Designing a minibinder for a bacterial DUF7683 domain

The site on this DUF7683 domain-containing protein from Gammaproteobacteria posed a mixed chemical problem. Nonpolar side chains on its helices and loops lay beside strands bearing acidic groups, so a binder had to cover greasy surface while finding partners for nearby charges. Every structure and binding outcome described here was predicted by computer, and none was measured in an assay.

Target sequence: MSNAIDGIKRAVAGYSKFANESGTHNIEVDYELKPIKLSLLQEWFDVDPEDEDVAARYLINSIEINEEQAKALQPYVIDGVIDLDKYDFRLECYTDE

Starting binder, 76 residues: DEEDKLLLKMMKRMEKFFNLIRRFIEENVEDEEKLEYARKFLEKLQRHFYRKIGKKGSAFRDFRETFRKFLKIILN

Structure prediction before any mutation:
Amino acid sequence: MSNAIDGIKRAVAGYSKFANESGTHNIEVDYELKPIKLSLLQEWFDVDPEDEDVAARYLINSIEINEEQAKALQPYVIDGVIDLDKYDFRLECYTDE
Amino acid sequence: DEEDKLLLKMMKRMEKFFNLIRRFIEENVEDEEKLEYARKFLEKLQRHFYRKIGKKGSAFRDFRETFRKFLKIILN
């Protein structure tokens, strides 16, 4: 019945490395991703596919992206380049409703 | 301008994230008392987010981190 990968869309959000005058890190870019198999995401982010924590298993949480993960994700970016020298990137999700 | 367009996009994304979290709670929490608590708490977080609208970056990232902690408690 529940197909957690159906209806979950993903993006990589790039945040400024430096706080602004208000002490926050602005979102600077947001790159939409092509569909990615859950098993690949679990592999790239070292997620246990049988983790009892459902949110962790489905990568619902915002997750910081390292260089190796950025390289794995780059082919799935619809329009943009994941440049870790420019921004701190996080994998984020939402539903398509 | 482009910053305003990004902010609007991210606000809509965050609303869709709230909907996803609501779906996960409804599908995975079996205890009715725990489920009702989770529903009410999620509504409070959503209202809090809308009150804080206008802070770029930190609001989105911080609220997502708050949901990580919340989900860990609710879905255990």

The starting binder met the target through helices 1 and 3. Each new design was made from the best one so far, called the parent, and compared with it. Edits always refer to the binder.

1. Phe17 to Leu in helix 1 and Leu71 to Val in helix 3 together lowered computed binding. In the parent, Phe17 lay against target Ile60 and Cys93, and Leu71 against target Ala55. Both replacements were smaller and may have left gaps, but this design could not be placed reliably on the target. The starting binder remained the parent.

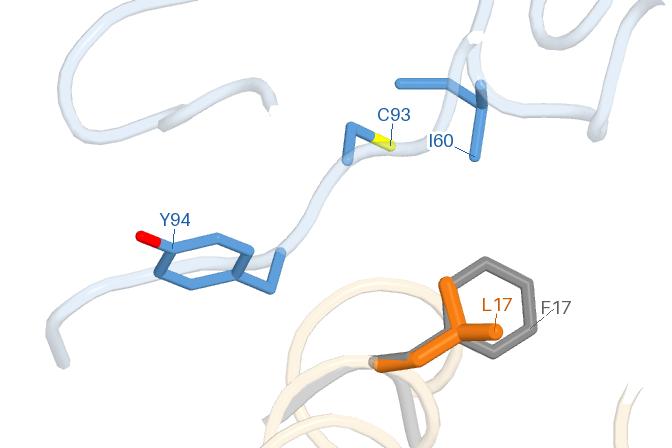
Binder Phe17 to Leu, with the old side chain in gray, the new one in orange, and target Ile60, Cys93 and Tyr94 in blue. Dashes in these pictures mark polar contacts in a single prediction; only those that persist from model to model count as bonds in the text.

2. Asn28 to Tyr in helix 1 was predicted to be strongly advantageous. The short, polar Asn had only grazed target Val54, whereas the ring rested against it, probably covering more nonpolar surface. Elsewhere, binder Lys16 gained a salt bridge to target Asp96, and binder Arg23 reached target Ala4 and Glu97. This design became the parent.

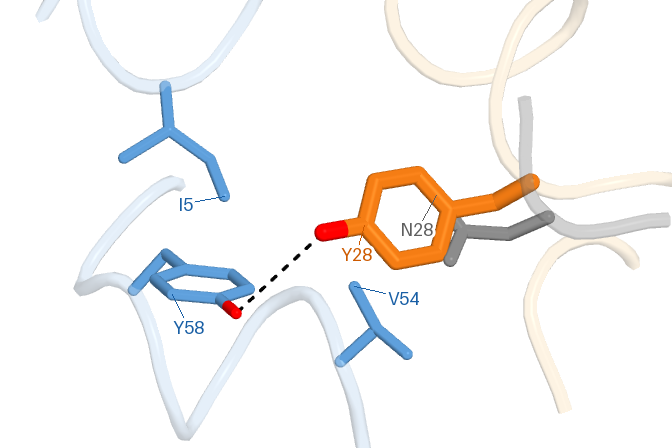
Binder Asn28 to Tyr, with target Ile5, Val54 and Tyr58.

3. With Arg13 to His in helix 1, computed binding fell sharply. Arg had formed salt bridges with target Asp30 and Glu32 and leaned on target Tyr94. No dependable pose emerged for His, which is shorter and mostly uncharged at neutral pH, and so presumably could not satisfy those acids. The edit was dropped.

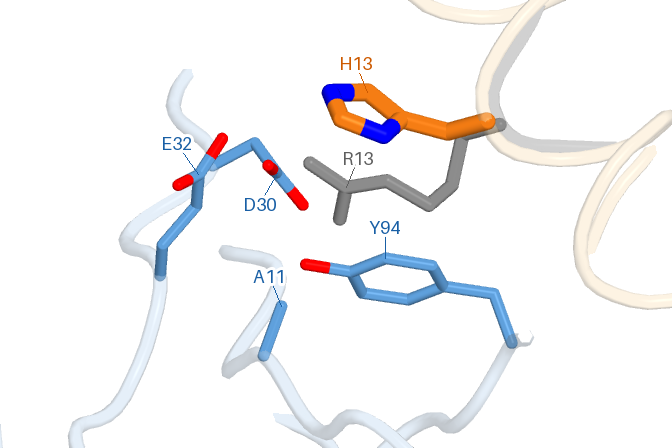
Binder Arg13 to His, overlaid on the parent's pose, with target Ala11, Asp30, Glu32 and Tyr94.

4. The design with Phe24 to Tyr in helix 1 and Glu65 to Trp in helix 3 greatly underperformed in silico. Tyr24 hydrogen-bonded to the backbone of target Ala4 but lost the contacts Phe had made with target Ile5 and Ile8. Trp65 gave up a salt bridge to target Arg90 and found no lasting partner. Either a hydroxyl in a greasy patch or the lost charge pair could have been responsible, and neither edit was kept.

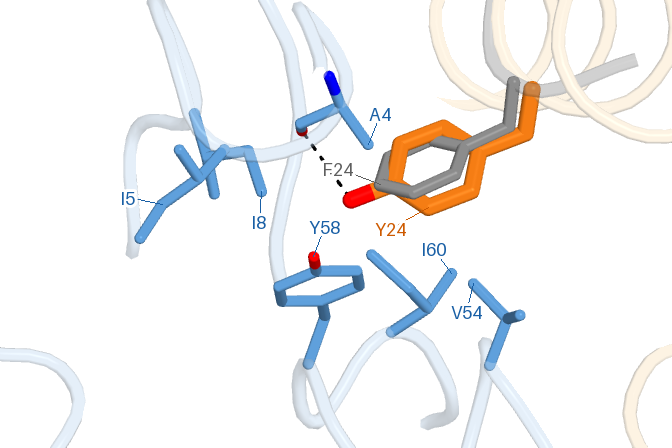
Binder Phe24 to Tyr, with target Ala4, Ile5, Ile8, Val54, Tyr58 and Ile60.

5. Leu20 to Trp in helix 1, paired with Arg64 to Tyr in helix 3, had a large negative predicted effect. Trp20 moved off target Cys93 and Tyr94 toward target Ala4, Ile5 and Ile60, hydrogen-bonding to the Ala4 backbone. Tyr64 kept a hydrogen bond to the backbone of target Cys93 but lacked Arg's salt bridge to target Glu92. The bulky indole, the missing charge or both may have hurt. The parent stood.

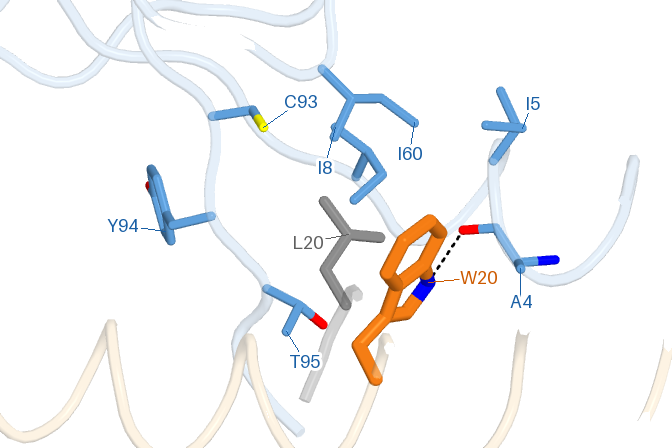
Binder Leu20 to Trp, with target Ala4, Ile5, Ile8, Ile60, Cys93, Tyr94 and Thr95.

6. Carrying Arg13 to Lys and Leu20 to Phe, both in helix 1, this design was predicted to bind more tightly. Lys13 preserved the salt bridges to target Asp30 and Glu32. Phe20 stayed on target Ile8 and Thr95 while trading target Cys93 and Tyr94 for Ala4 and Ile60. Binder Lys9 also gained a salt bridge to target Glu32. The ring plausibly suited this nonpolar patch, although the edits were never tested apart. Both passed into the new parent.

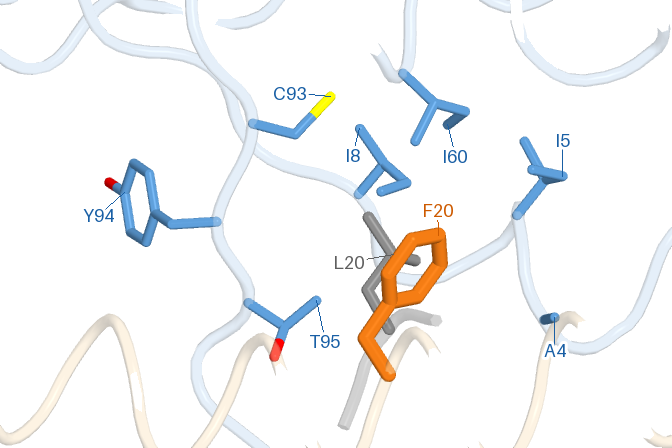
Binder Leu20 to Phe, with target Ala4, Ile5, Ile8, Ile60, Cys93, Tyr94 and Thr95.

7. On its own, Leu71 to Val was predicted to be very damaging. Leu had touched target Ala55, and the variant had no trustworthy pose. Val reaches less far and favors helices less, so either packing or helix stability may have suffered. Leu71 stayed.

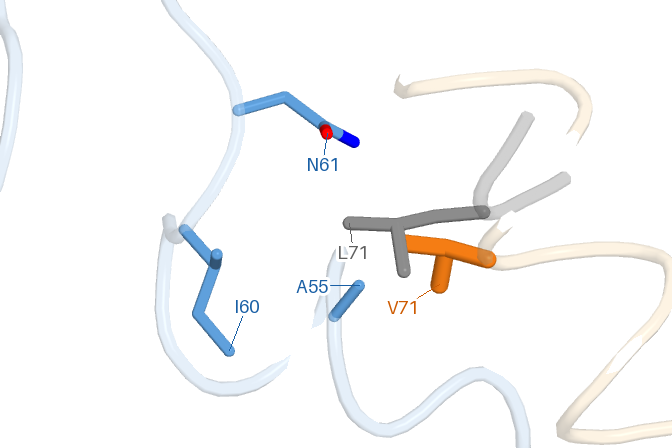
Binder Leu71 to Val, with target Ala55, Ile60 and Asn61.

8. Lys16 to Asn in helix 1 was predicted to be tolerated, leaving computed binding about level. Like Lys, Asn hydrogen-bonded to the backbone of target Asp96 and touched target Glu97, and it added hydrogen bonding to target Thr95. A neutral polar group apparently served this loop as well as a charged one. With no clear gain, the parent kept Lys16.

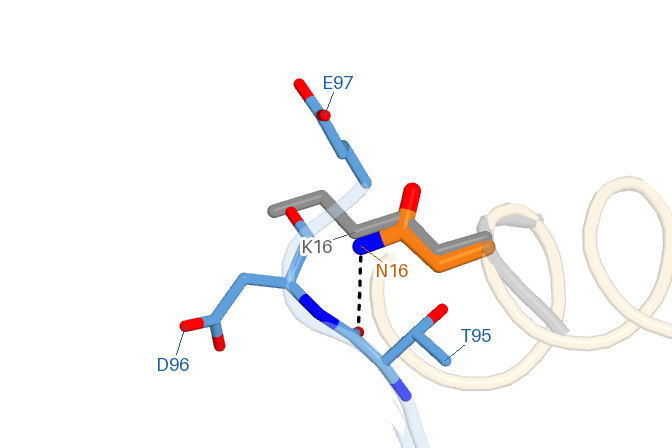
Binder Lys16 to Asn, with target Thr95, Asp96 and Glu97.

9. Computed binding went far down with Phe60 to Ser and Arg68 to Ala, both in helix 3. Phe60 had covered target Ile27, while the small, polar Ser merely brushed target Tyr15. Ala68 still touched target Asn61, as Arg had. Binder Lys9 and Lys13 also lost their salt bridges to target Glu32. Uncovering Ile27 was one plausible cost, but the pair could not separate the causes and was discarded.

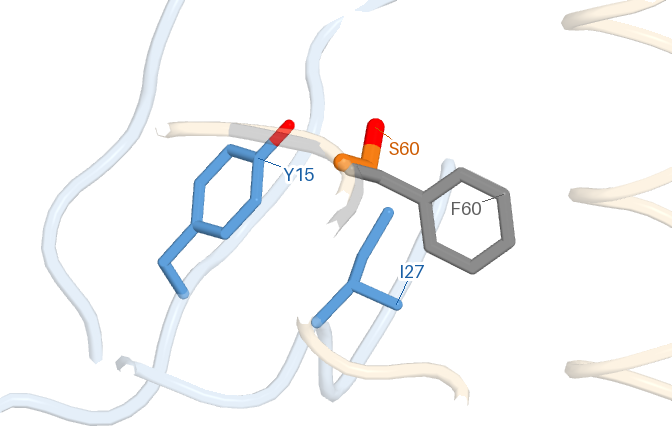
Binder Phe60 to Ser, with target Tyr15 and Ile27.

10. Gly54 to Glu in helix 2 and Gly57 to Arg in the following loop gave a design predicted to bind more weakly. Neither Gly had a stable target contact, nor did Glu54. Arg57 gained contacts with target Asn26 and Ile27 and a salt bridge to target Glu28, but binder Ser58 lost its hold on target Thr24 and Asn26. Gly permits backbone shapes that other residues resist, so the turn may have been strained. Both glycines were retained.

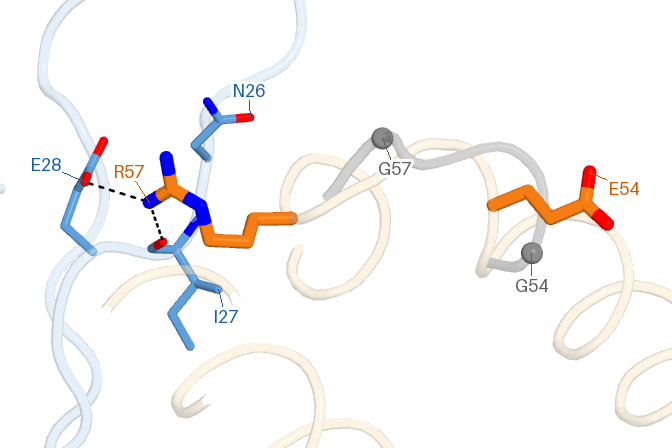
Binder Gly54 to Glu and Gly57 to Arg, with the parent overlaid on the new pose, beside target Asn26, Ile27 and Glu28.

11. For Arg68 to Ala alone, the predicted effect was strongly negative. The contacts did not explain it: Ala still met target Asn61, and binder Glu65 even gained a salt bridge to target Arg90. Arg's length or its charge near an acidic target may have mattered, and it remained in the parent.

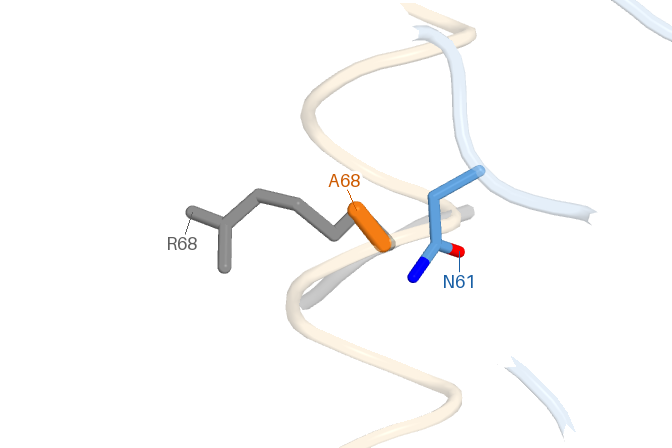
Binder Arg68 to Ala, with target Asn61.

12. Combining Lys16 to Asn with Lys55 to Ile in helix 2 sent computed binding steeply down. Asn16 made the same contacts as in design 8, and position 55 had no persistent target contact as either Lys or Ile. Because Asn16 alone had been tolerated, suspicion fell on Ile55 or on the combined loss of positive charge. Neither edit was carried forward.

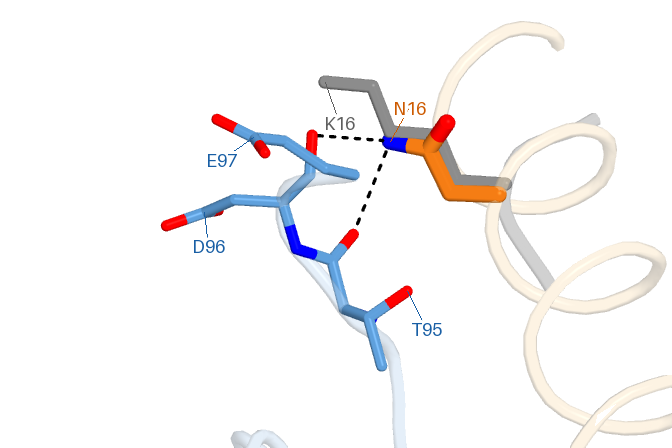
Binder Lys16 to Asn, with target Thr95, Asp96 and Glu97.

13. Gly54 to Glu together with Phe60 to Ser underperformed in silico by a wide margin. Glu54 again found no partner, and Ser60 lay against target Thr24 instead of Ile27. Binder Lys9 lost its salt bridges to target Asp30 and Glu32, suggesting a disturbance that reached helix 1. Neither edit was ever tested alone, and both were set aside.

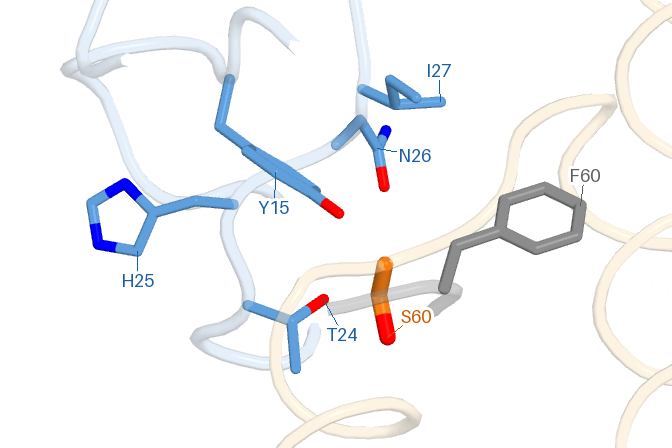
Binder Phe60 to Ser, with target Tyr15, Thr24, His25, Asn26 and Ile27.

14. The design bearing Phe17 to Leu and, in helix 3, Lys72 to Arg was predicted to bind much more weakly. Leu17 scarcely reached target Cys93, on which Phe had rested. Arg72 kept the positive charge but not the salt bridge that Lys had made to target Asp53. Either loss could have contributed, and the parent was unchanged.

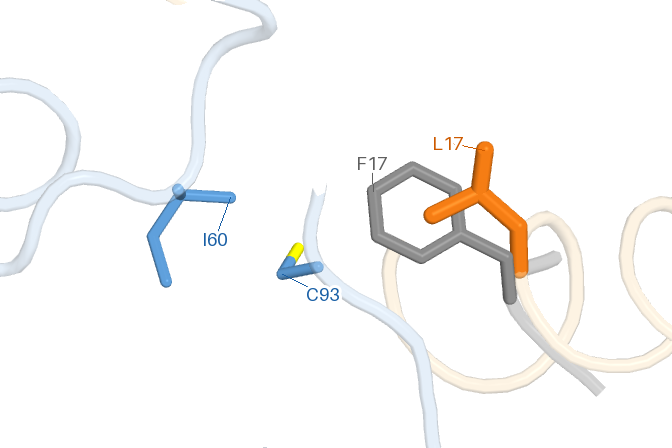
Binder Phe17 to Leu, with target Ile60 and Cys93.

15. Lys55 to Ile with Arg68 to Ala was predicted to be highly damaging. Position 55 stayed clear of the target and Ala68 still touched target Asn61, so the contacts offered little explanation. Ala68 alone had already caused a large drop, leaving the share of Ile55 unknown. The pair was not adopted.

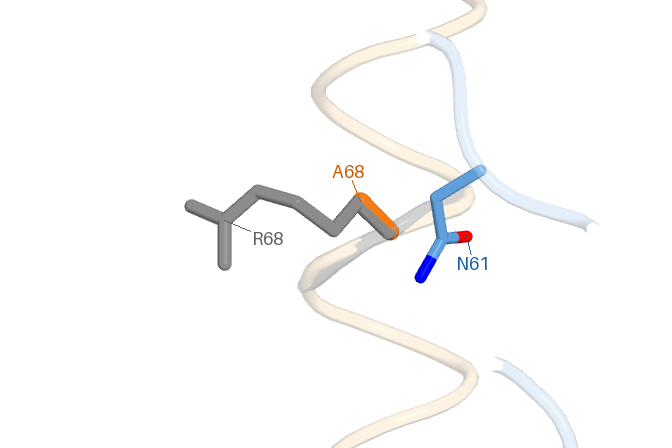
Binder Arg68 to Ala, with target Asn61.

16. A large fall in computed binding followed Phe20 to Met and Glu27 to Pro in helix 1. Phe20 had sat among target Ala4, Ile8, Ile60 and Thr95, while Glu27 had hydrogen-bonded to target Ser2 and the backbone of Asn3 and Ala4. The variant's pose was too uncertain to interpret. Flexible Met may have packed less well, and Pro, lacking an amide hydrogen, may have disrupted the helix. Both edits were dropped.

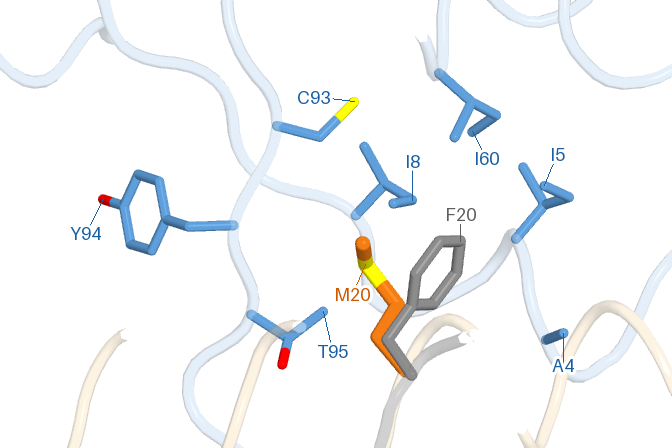
Binder Phe20 to Met, overlaid on the parent's pose, with target Ala4, Ile5, Ile8, Ile60, Cys93, Tyr94 and Thr95.

17. Phe17 to Leu by itself had a strongly negative predicted effect. Contact with target Cys93 again dwindled to a graze, suggesting that the ring's reach was needed. This edit was therefore enough to lower computed binding without its partners from designs 1 and 14. Phe17 stayed.

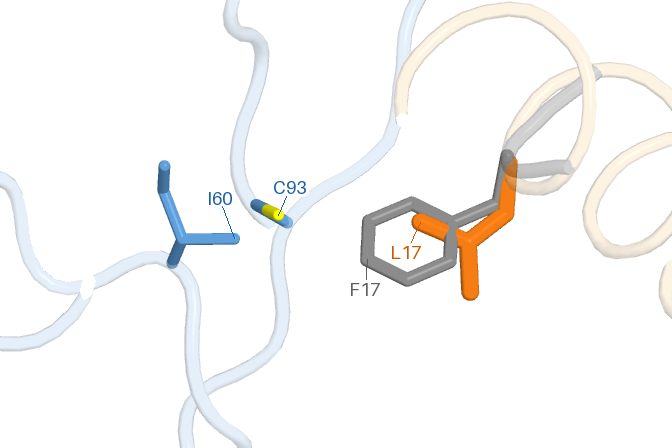
Binder Phe17 to Leu, with target Ile60 and Cys93.

18. With Glu27 to Lys, the design underperformed in silico. Lys lost the hydrogen bonds to target Ser2, Asn3 and Ala4 and hardly touched that segment. A carboxylate can accept hydrogen bonds from backbone amides at the start of a helix, whereas a Lys ammonium group cannot, which probably explained the decline. Glu27 was kept.

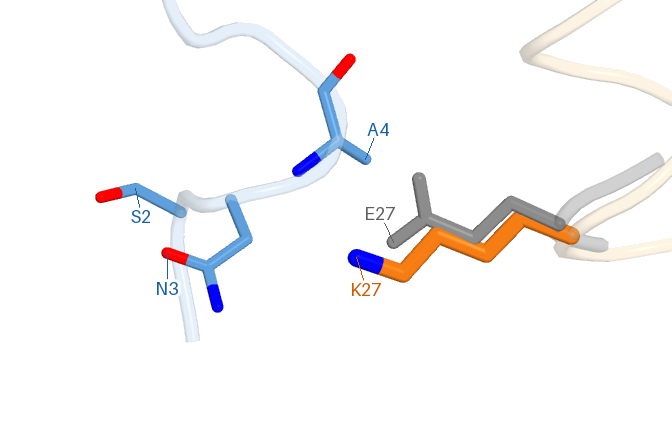
Binder Glu27 to Lys, with target Ser2, Asn3 and Ala4.

The best design overall was design 6, which carried Arg13 to Lys, Leu20 to Phe and Asn28 to Tyr. It far outperformed the starting binder in silico, and its interface was predicted with confidence.

Final sequence: DEEDKLLLKMMKKMEKFFNFIRRFIEEYVEDEEKLEYARKFLEKLQRHFYRKIGKKGSAFRDFRETFRKFLKIILN

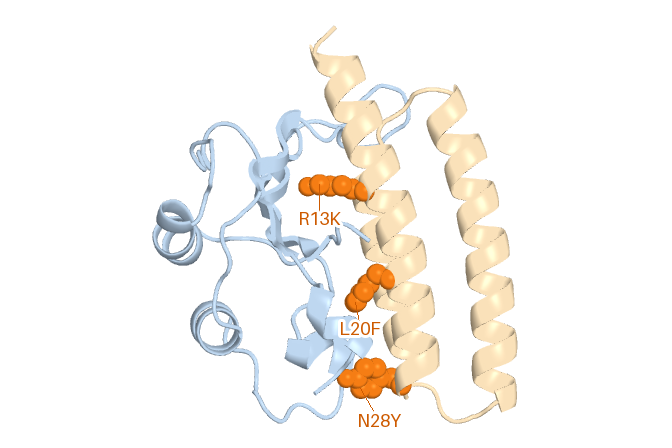
The final complex, with the target in pale blue, the binder in pale orange, and side chains that differ from the start as orange spheres.

For this target, the predictions favored aromatic rings along binder helix 1: Phe17 on target Cys93, Phe20 and Phe24 on the patch around target Ala4 and Ile60, and Tyr28 on target Val54. They favored a long cation, Lys or Arg, at binder position 13, which joined Lys9 in facing target Asp30 and Glu32. Binder Glu27 suited the start of the target's first helix, and position 16 accepted Lys or Asn. In helix 3, the predictions favored Arg68 and Leu71 near target Asn61 and Ala55. Binder Phe60, Arg64 and Lys72 met target Ile27, Glu92 and Asp53, respectively, although their value, like that of Phe20 and Phe24, was tested only in paired edits.

The predictions disfavored smaller side chains at binder positions 17, 68 and 71, His at 13 and charge reversal at 27. Less certainly, they argued against Trp or Met at 20, Tyr at 24, Pro at 27 and changes at Gly54, Lys55 or Gly57, even though those last residues had no steady contact with the target.